Side-chain replacements in a nanobody designed against a DNA-binding protein

The target is a DNA-binding protein, or possibly one domain of it: MQNLDEPIKGIGIPEVARACGVSERAVYKWLKNGFLPKTEFFGKTRYASKIEEISGGKFQAVDLLEISKKNLLSA

The starting nanobody, numbered sequentially rather than by an antibody scheme, is: QVQLVETGGGLVQPGGSLRLSCAASGFTYDYLLAGWARQVPGKGLEWVSYIIGLNYIEYQSSVKGRFTISRDNAKSTVYLQMNSLKPEDTAVYYCARRGSPSDDPYSDDLEEYWGQGTQVTVSS

Structure prediction before any mutation:
């Protein structure tokens, strides 16, 4: 898993948005940036955990966060 | 608008210490990434240390245990304490802020700011 596209598009953007309580536009923004939003890394939201949950554990929150950090460093 | 200003560089003997400061002016946002990169002569730009979000801190393996990153959010300032300096630490050190300055998950603002750099020279 090298980016957020596989897990998020694999589950479905509408489904991720619904589970996280955000608009689809916000989810598209995460994909455009390559990382989950700032609120996730300041402990204000639990989006990575929500994505893991709706995937039935197929995609793990720790991996989503690590990919986000790597993309933030390379961007 | 936002400007990052590095201070604290200079010439130091091996084994010495320097403390770099990086003050942000204009805005006091909590950026997703705050950190330090360096340009070693003959090499590309490399990350030295960074803070992501609330408390994720990493160090390049070559500086771990010698360098300490910290921040003062009230002053919008990030520090790099560099101890036990070696000649291979000689570089221009740049501070950076990266990511959205807003808590709004709908924001399109992906921003990146770099300072102009401060020279650190470790030589006898």
């Amino acid at each position: 898993m090298q980016n957020l596209d596989e897990p998020i598009k694999g589950i479905g953007i509408p489904e991720v948005a619904r589970a996280c309580g955000v608009s689809e536009r916000a989810v598209y923004k995460w994909l455009k940036n390559g990382f989950l939003p700032k609120t996730e890394f300041f402990g204000k939201t639990r989006y990575a955990s929500k994505i893991e949950e709706i995937s039935g554990g197929k995609f793990q929150a720790v991996d989503l966060l690590e990919i986000s950090k790597k993309n933030l460093l390379s961007a | 608008q936002v400007q990052l200003v590095e201070t604290g560089g200079g010439l130091v003997q091996p084994g010495g210490s320097l403390r770099l400061s990086c003050a942000a002016s204009g805005f006091t946002y909590d950026y997703l990434l705050a950190g330090w990169a360096r340009q070693v002569p003959g090499k590309g730009l490399e990350w030295v240390s960074y803070i992501i979000g609330l408390n994720y801190i990493e160090y390049q393996s070559s500086v771990k245990g010698r360098f300490t990153i910290s921040r003062d959010n009230a002053k919008s300032t990030v520090y790099l304490q560099m101890n036990s300096l070696k000649p291979e630490d000689t570089a221009v050190y740049y501070c950076a802020r990266r990511g959205s300055p807003s808590d709004d998950p709908y924001s399109d603002d992906l921003e990146e700011y770099w300072g102009q750099g401060t020279q650190v020279t470790v030589s006898s």

All structures and changes in binding described here are predictions, not measurements.

The first variant carries I52->Y in the binder's CDR2, and its predicted affinity is lower than that of the starting design. I52 rests against target residues F41, K69 and L72, whose ring and aliphatic carbons suit a compact hydrophobic side chain. The tyrosine cannot be placed reliably, so poor accommodation of its larger ring is only a possible explanation. The starting sequence remains the working design.

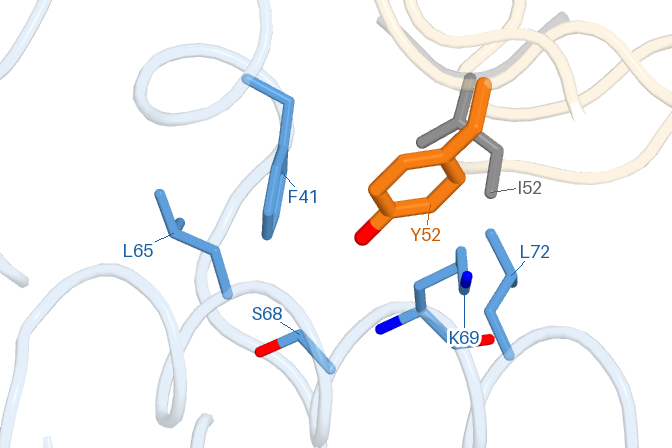
I52->Y beside target F41, K69 and L72, with the old side chain in gray, the new one in orange and target residues in blue. Throughout, dashed lines are the polar contacts of just the one model drawn; the text counts only contacts that most of the models share.

In CDR3, S102->G leaves predicted affinity about the same. Serine and glycine both hydrogen-bond to target K38 through their backbone, which suggests that the side chain contributes little. S102 stays.

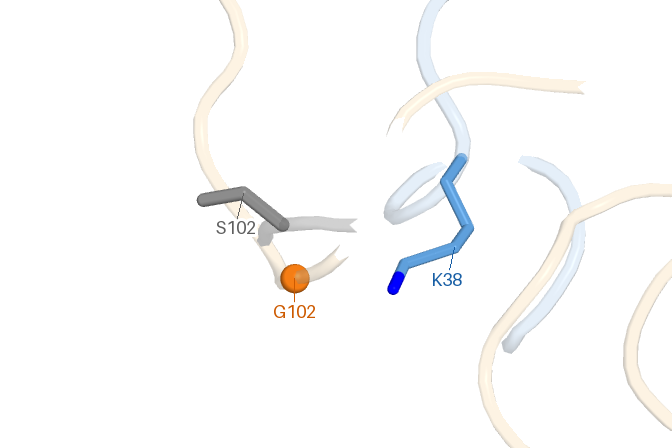
S102->G beside target K38.

The replacement Y106->D, also in CDR3, is expected to enhance affinity. Tyrosine simply lies against target S23, whereas aspartate hydrogen-bonds to S23 and, through its backbone, to target K29. Binder D108 loses its contact with K29. A small, charged hydrogen-bond acceptor appears to suit this polar, basic patch better than a ring does. D106 enters the working design.

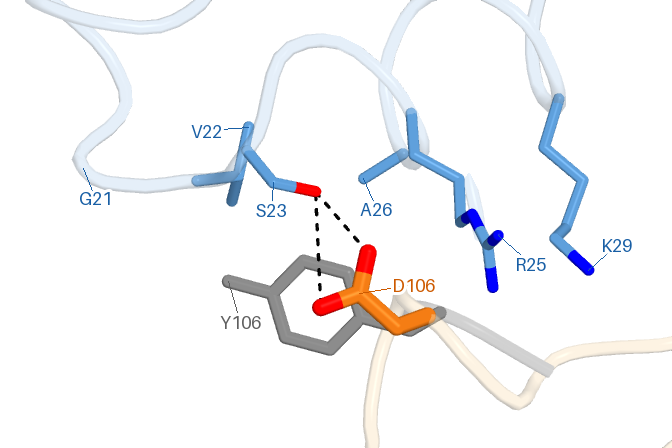
Y106->D among target S23, R25, A26 and K29.

With R98->L in CDR3, the nanobody is a poorer predicted binder. Arginine both lies against target L72 and hydrogen-bonds to its backbone; leucine keeps only the nonpolar contact. Binder L33 also loses touch with target L73, and a new salt bridge from binder D108 to target K29 apparently does not compensate. The position seems to need a hydrogen-bond donor, and R98 is retained.

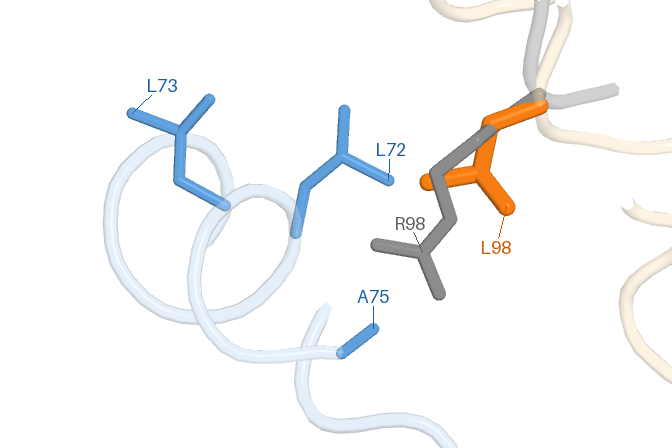
R98->L near target L72, L73 and A75.

The CDR3 replacement S107->D is computed to be roughly neutral. Serine has no persistent contact with the target, and aspartate only grazes target K29. An acid merely near a lysine seems to offer little, and the working design keeps S107.

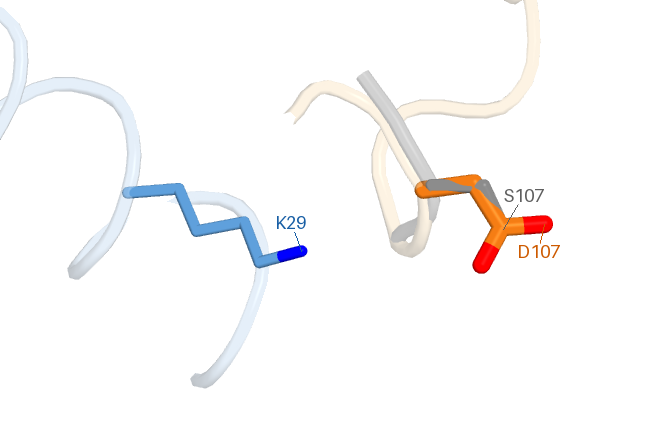
S107->D near target K29.

Further along CDR3, L110->Y gives a higher predicted affinity. Leucine contacts target F35. Tyrosine preserves that contact, extends along target K38 and hydrogen-bonds to the K38 backbone. Its hydroxyl can satisfy a main-chain group as a leucine side chain cannot, which plausibly explains the gain. Y110 joins D106 in the working design.

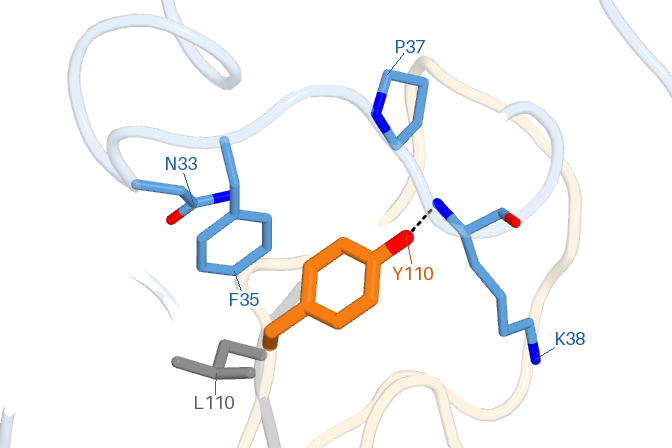
L110->Y beside target F35, P37 and K38.

In CDR2, Y50->F is expected to reduce affinity. Both rings sit against target L73, and no hydrogen bond to the target is seen for the hydroxyl that is removed. The contacts therefore do not explain the loss. Y50 is kept.

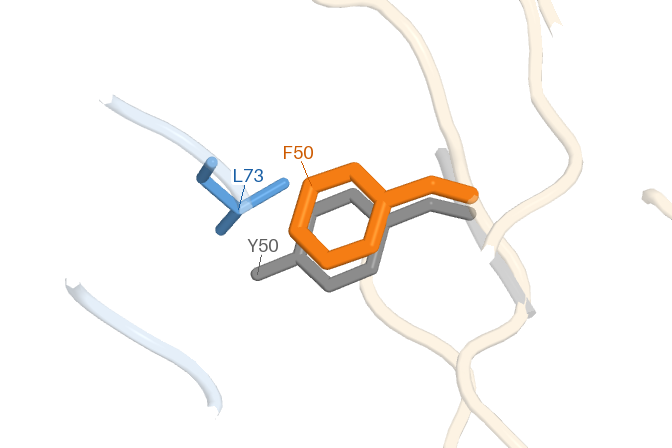
Y50->F beside target L73.

For D106->F, predicted affinity is much lower. Phenylalanine lies against target S23 and A26 but gives up the hydrogen bonds to S23 and K29. Although binder R98 gains a hydrogen bond to the backbone of target A75, nonpolar contact at position 106 appears to be a poor substitute for polar pairing. D106 stays.

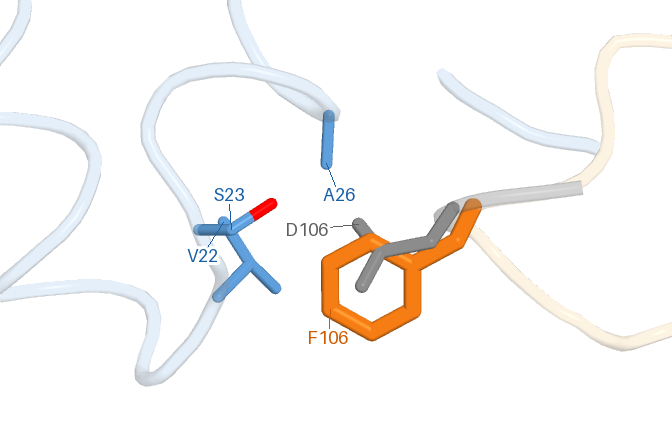
D106->F near target V22, S23 and A26.

The replacement D106->Y restores the starting residue, now in the presence of Y110, and is computed to be strongly unfavorable. Tyrosine touches target V22, S23 and A26 and hydrogen-bonds to the S23 backbone, but the bond to K29 disappears. Target K38 also loses its contact with binder L32 and its hydrogen bond to the backbone of binder S100. Since both aromatic residues fare badly, aspartate's small size or its charge probably matters, and it is retained.

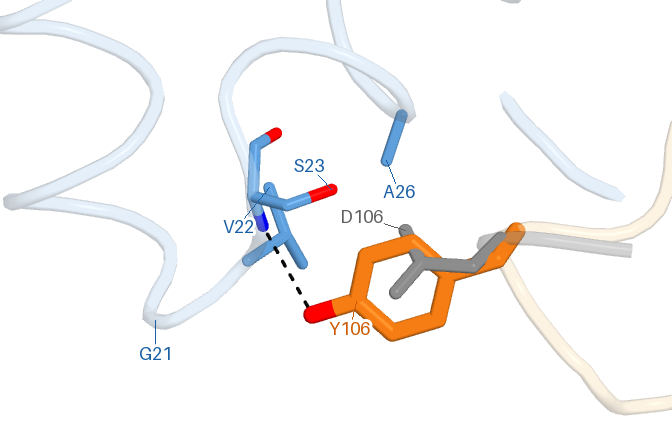
D106->Y near target G21, V22, S23 and A26.

The variant with E112->L in CDR3 is a better predicted binder. Glutamate makes no lasting contact, and leucine only brushes S74 and A75 at the target's C-terminus. The larger changes lie elsewhere: binder D106 gains a salt bridge to target R25 and a contact with A26, and binder D108 meets target K29, while binder L33 leaves target L72. The benefit may thus be indirect, arising from how the loop settles. L112 is carried forward with D106 and Y110.

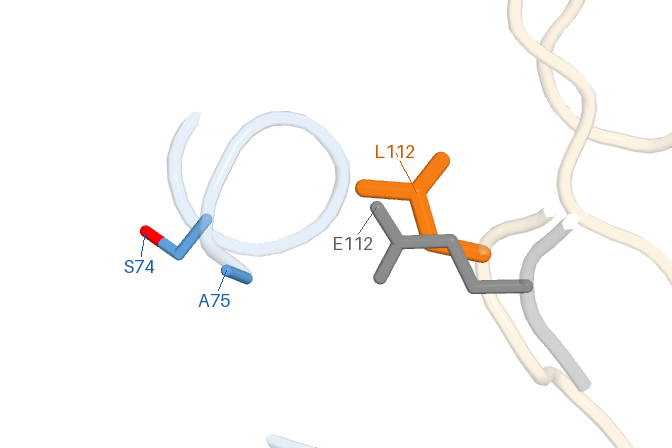
E112->L near target S74 and A75.

The CDR3 replacement D103->Q lowers predicted affinity. Aspartate forms salt bridges with target K38 and K44 and rests against T39, whereas glutamine makes only glancing contact with these residues. A neutral amide cannot form an ion pair, so the missing charge is the likely cause. D103 remains.

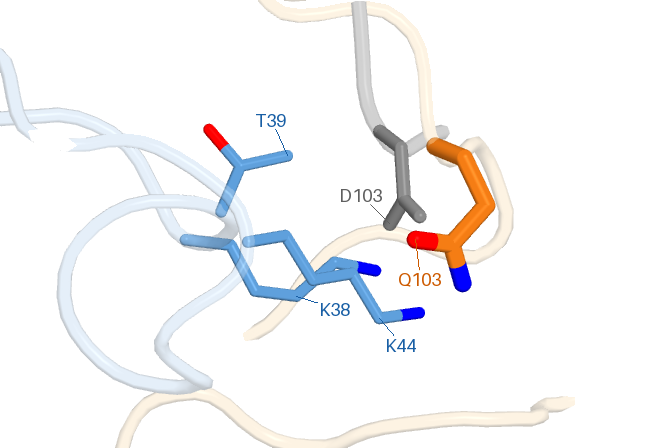
D103->Q among target K38, T39 and K44.

The replacement Y110->W is computed to be unfavorable. Tryptophan still lies against target F35 and K38 but lacks the hydrogen bond to the K38 backbone. Binder D103 loses its K38 salt bridge and T39 contact, and binder L32 separates from target F41. A contact between binder L33 and target L72 and a salt bridge between binder D108 and target K32 appear, but seemingly do not offset these losses. Y110 is kept.

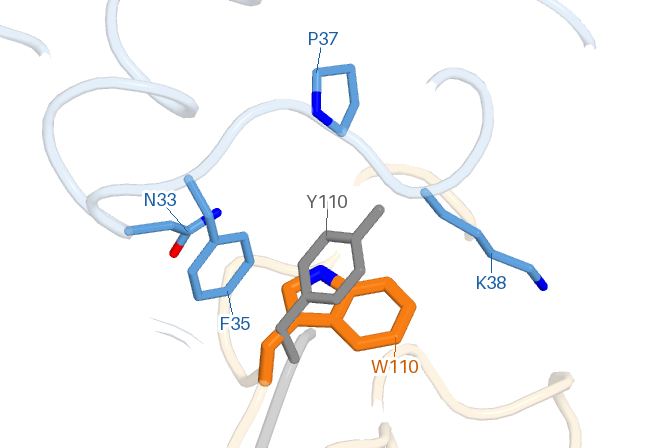
Y110->W beside target F35, P37 and K38.

In CDR1, L33->I is expected to reduce affinity greatly. Leucine touches target L73, and isoleucine touches both L72 and L73, so the contacts do not account for the result. Branching next to the backbone might disturb the loop, but that is conjecture. The working design retains L33.

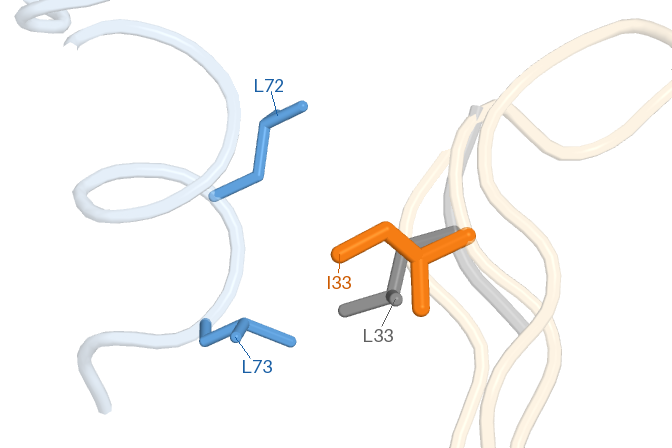
L33->I beside target L72 and L73.

With Y110->G, predicted affinity is essentially unchanged. Glycine gives up the tyrosine's contacts and only skims target N33 and F35. Also lost are the contacts of binder L33 with target L73 and binder D106 with target A26, and the salt bridge of binder D108 with target K29. However, D108 now hydrogen-bonds to target N33, and binder D109 to the backbone of target K38. A more flexible loop may let a neighbor take over the tyrosine's bond, suggesting that this bond matters more than the ring. Y110 stays in the working design.

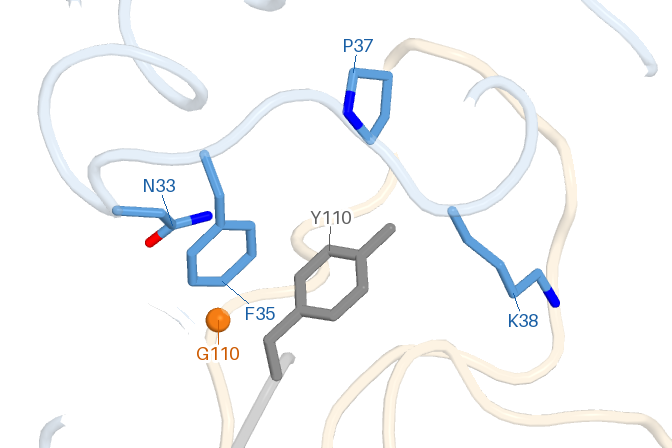
Y110->G near target N33, F35 and K38.

The CDR1 replacement L32->F makes a poorer predicted binder. Leucine nestles among target F35, K38, F41 and L72. Phenylalanine reaches all of these and P37 as well, and binder L33 gains contact with target L72, but binder D106 loses its salt bridge to target R25. The larger ring may shift the fit at a site that leucine already fills adequately. L32 is retained.

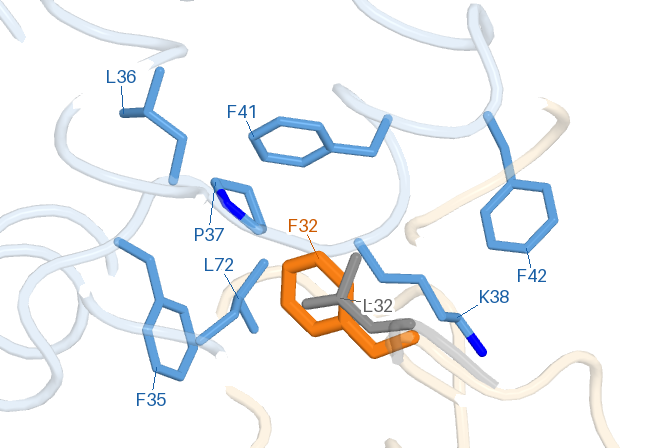
L32->F among target F35, P37, K38, F41 and L72.

Returning to the starting residue with Y110->L is computed to be unfavorable. Leucine keeps the contact with target F35 but neither touches K38 nor bonds to its backbone, and binder D106 loses its interactions with target R25 and A26. Unlike in the glycine variant, no neighbor takes over the bond to K38, which supports the inference that it is useful. Y110 remains.

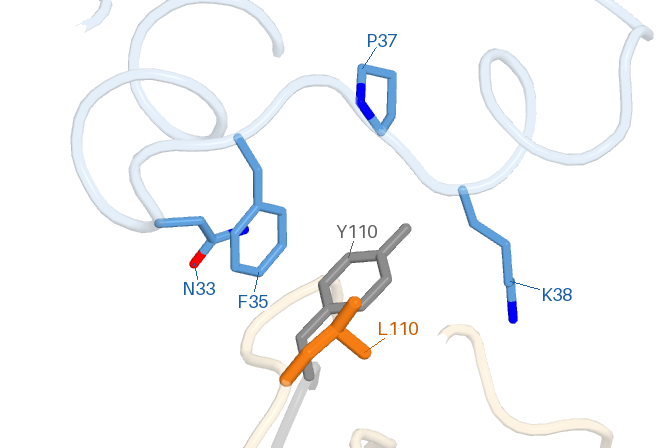
Y110->L beside target F35, P37 and K38.

For L33->Y, predicted affinity is far lower. Tyrosine contacts target L73 just as leucine does, and binder L112 gains a contact with target A75, so nothing in the contacts explains a loss of this size. Together with the isoleucine variant, the result suggests that position 33 depends on leucine's particular shape. L33 is kept.

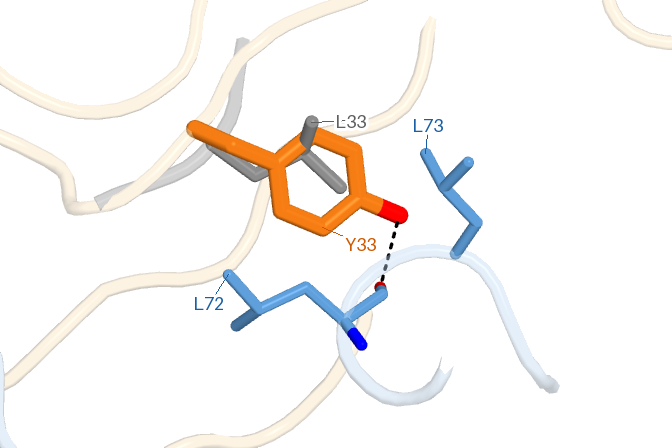
L33->Y beside target L72 and L73.

The best design overall combines Y106->D, L110->Y and E112->L. Its predicted affinity is much higher than that of the starting design, and its interface is modelled with moderate confidence.

Its sequence is: QVQLVETGGGLVQPGGSLRLSCAASGFTYDYLLAGWARQVPGKGLEWVSYIIGLNYIEYQSSVKGRFTISRDNAKSTVYLQMNSLKPEDTAVYYCARRGSPSDDPDSDDYELYWGQGTQVTVSS

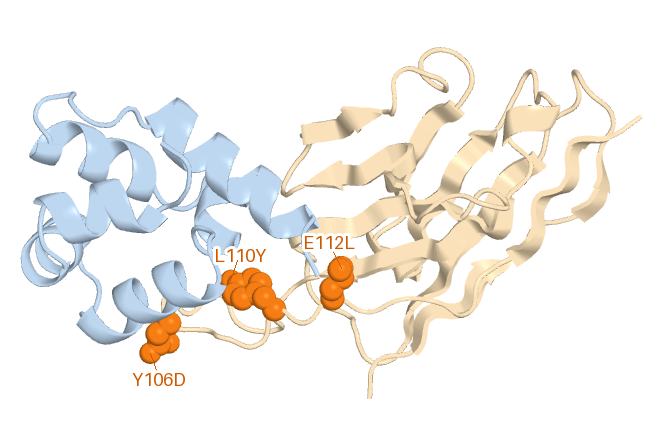
The final complex, with the target in pale blue, the binder in pale orange and the side chains that differ from the start as orange spheres.

The predictions favor a binder that covers the target's hydrophobic F35, F41, L72 and L73 with closely fitted side chains. Binder L32, L33 and I52 supply aliphatic surfaces, Y50 lies against target L73, and R98 combines nonpolar contact with hydrogen bonds to the backbone of target L72 and S74. Binder W47, L54 and Y56 also belong to the modelled interface, although no variant tests them.

Around this core, the predictions favor acids that pair directly with the target's basic residues: binder D103 with K38 and K44, D106 with R25, and the untested D108 with K29. They also favor a hydrogen bond to the backbone of target K38, supplied by tyrosine at binder position 110 or, about equally well, by D109 when 110 is glycine. At position 112, on the edge of the interface, leucine is preferred to glutamate, perhaps for indirect reasons.

The replacements to avoid, by the same predictions, are aromatic rings at binder positions 32, 33, 52 and 106, isoleucine at 33, and leucine or tryptophan at 110. Removing the charge at 98 or 103, or the hydroxyl at 50, is also expected to reduce affinity. On this target, touching more residues appears to count for less than a close fit and well-placed polar bonds.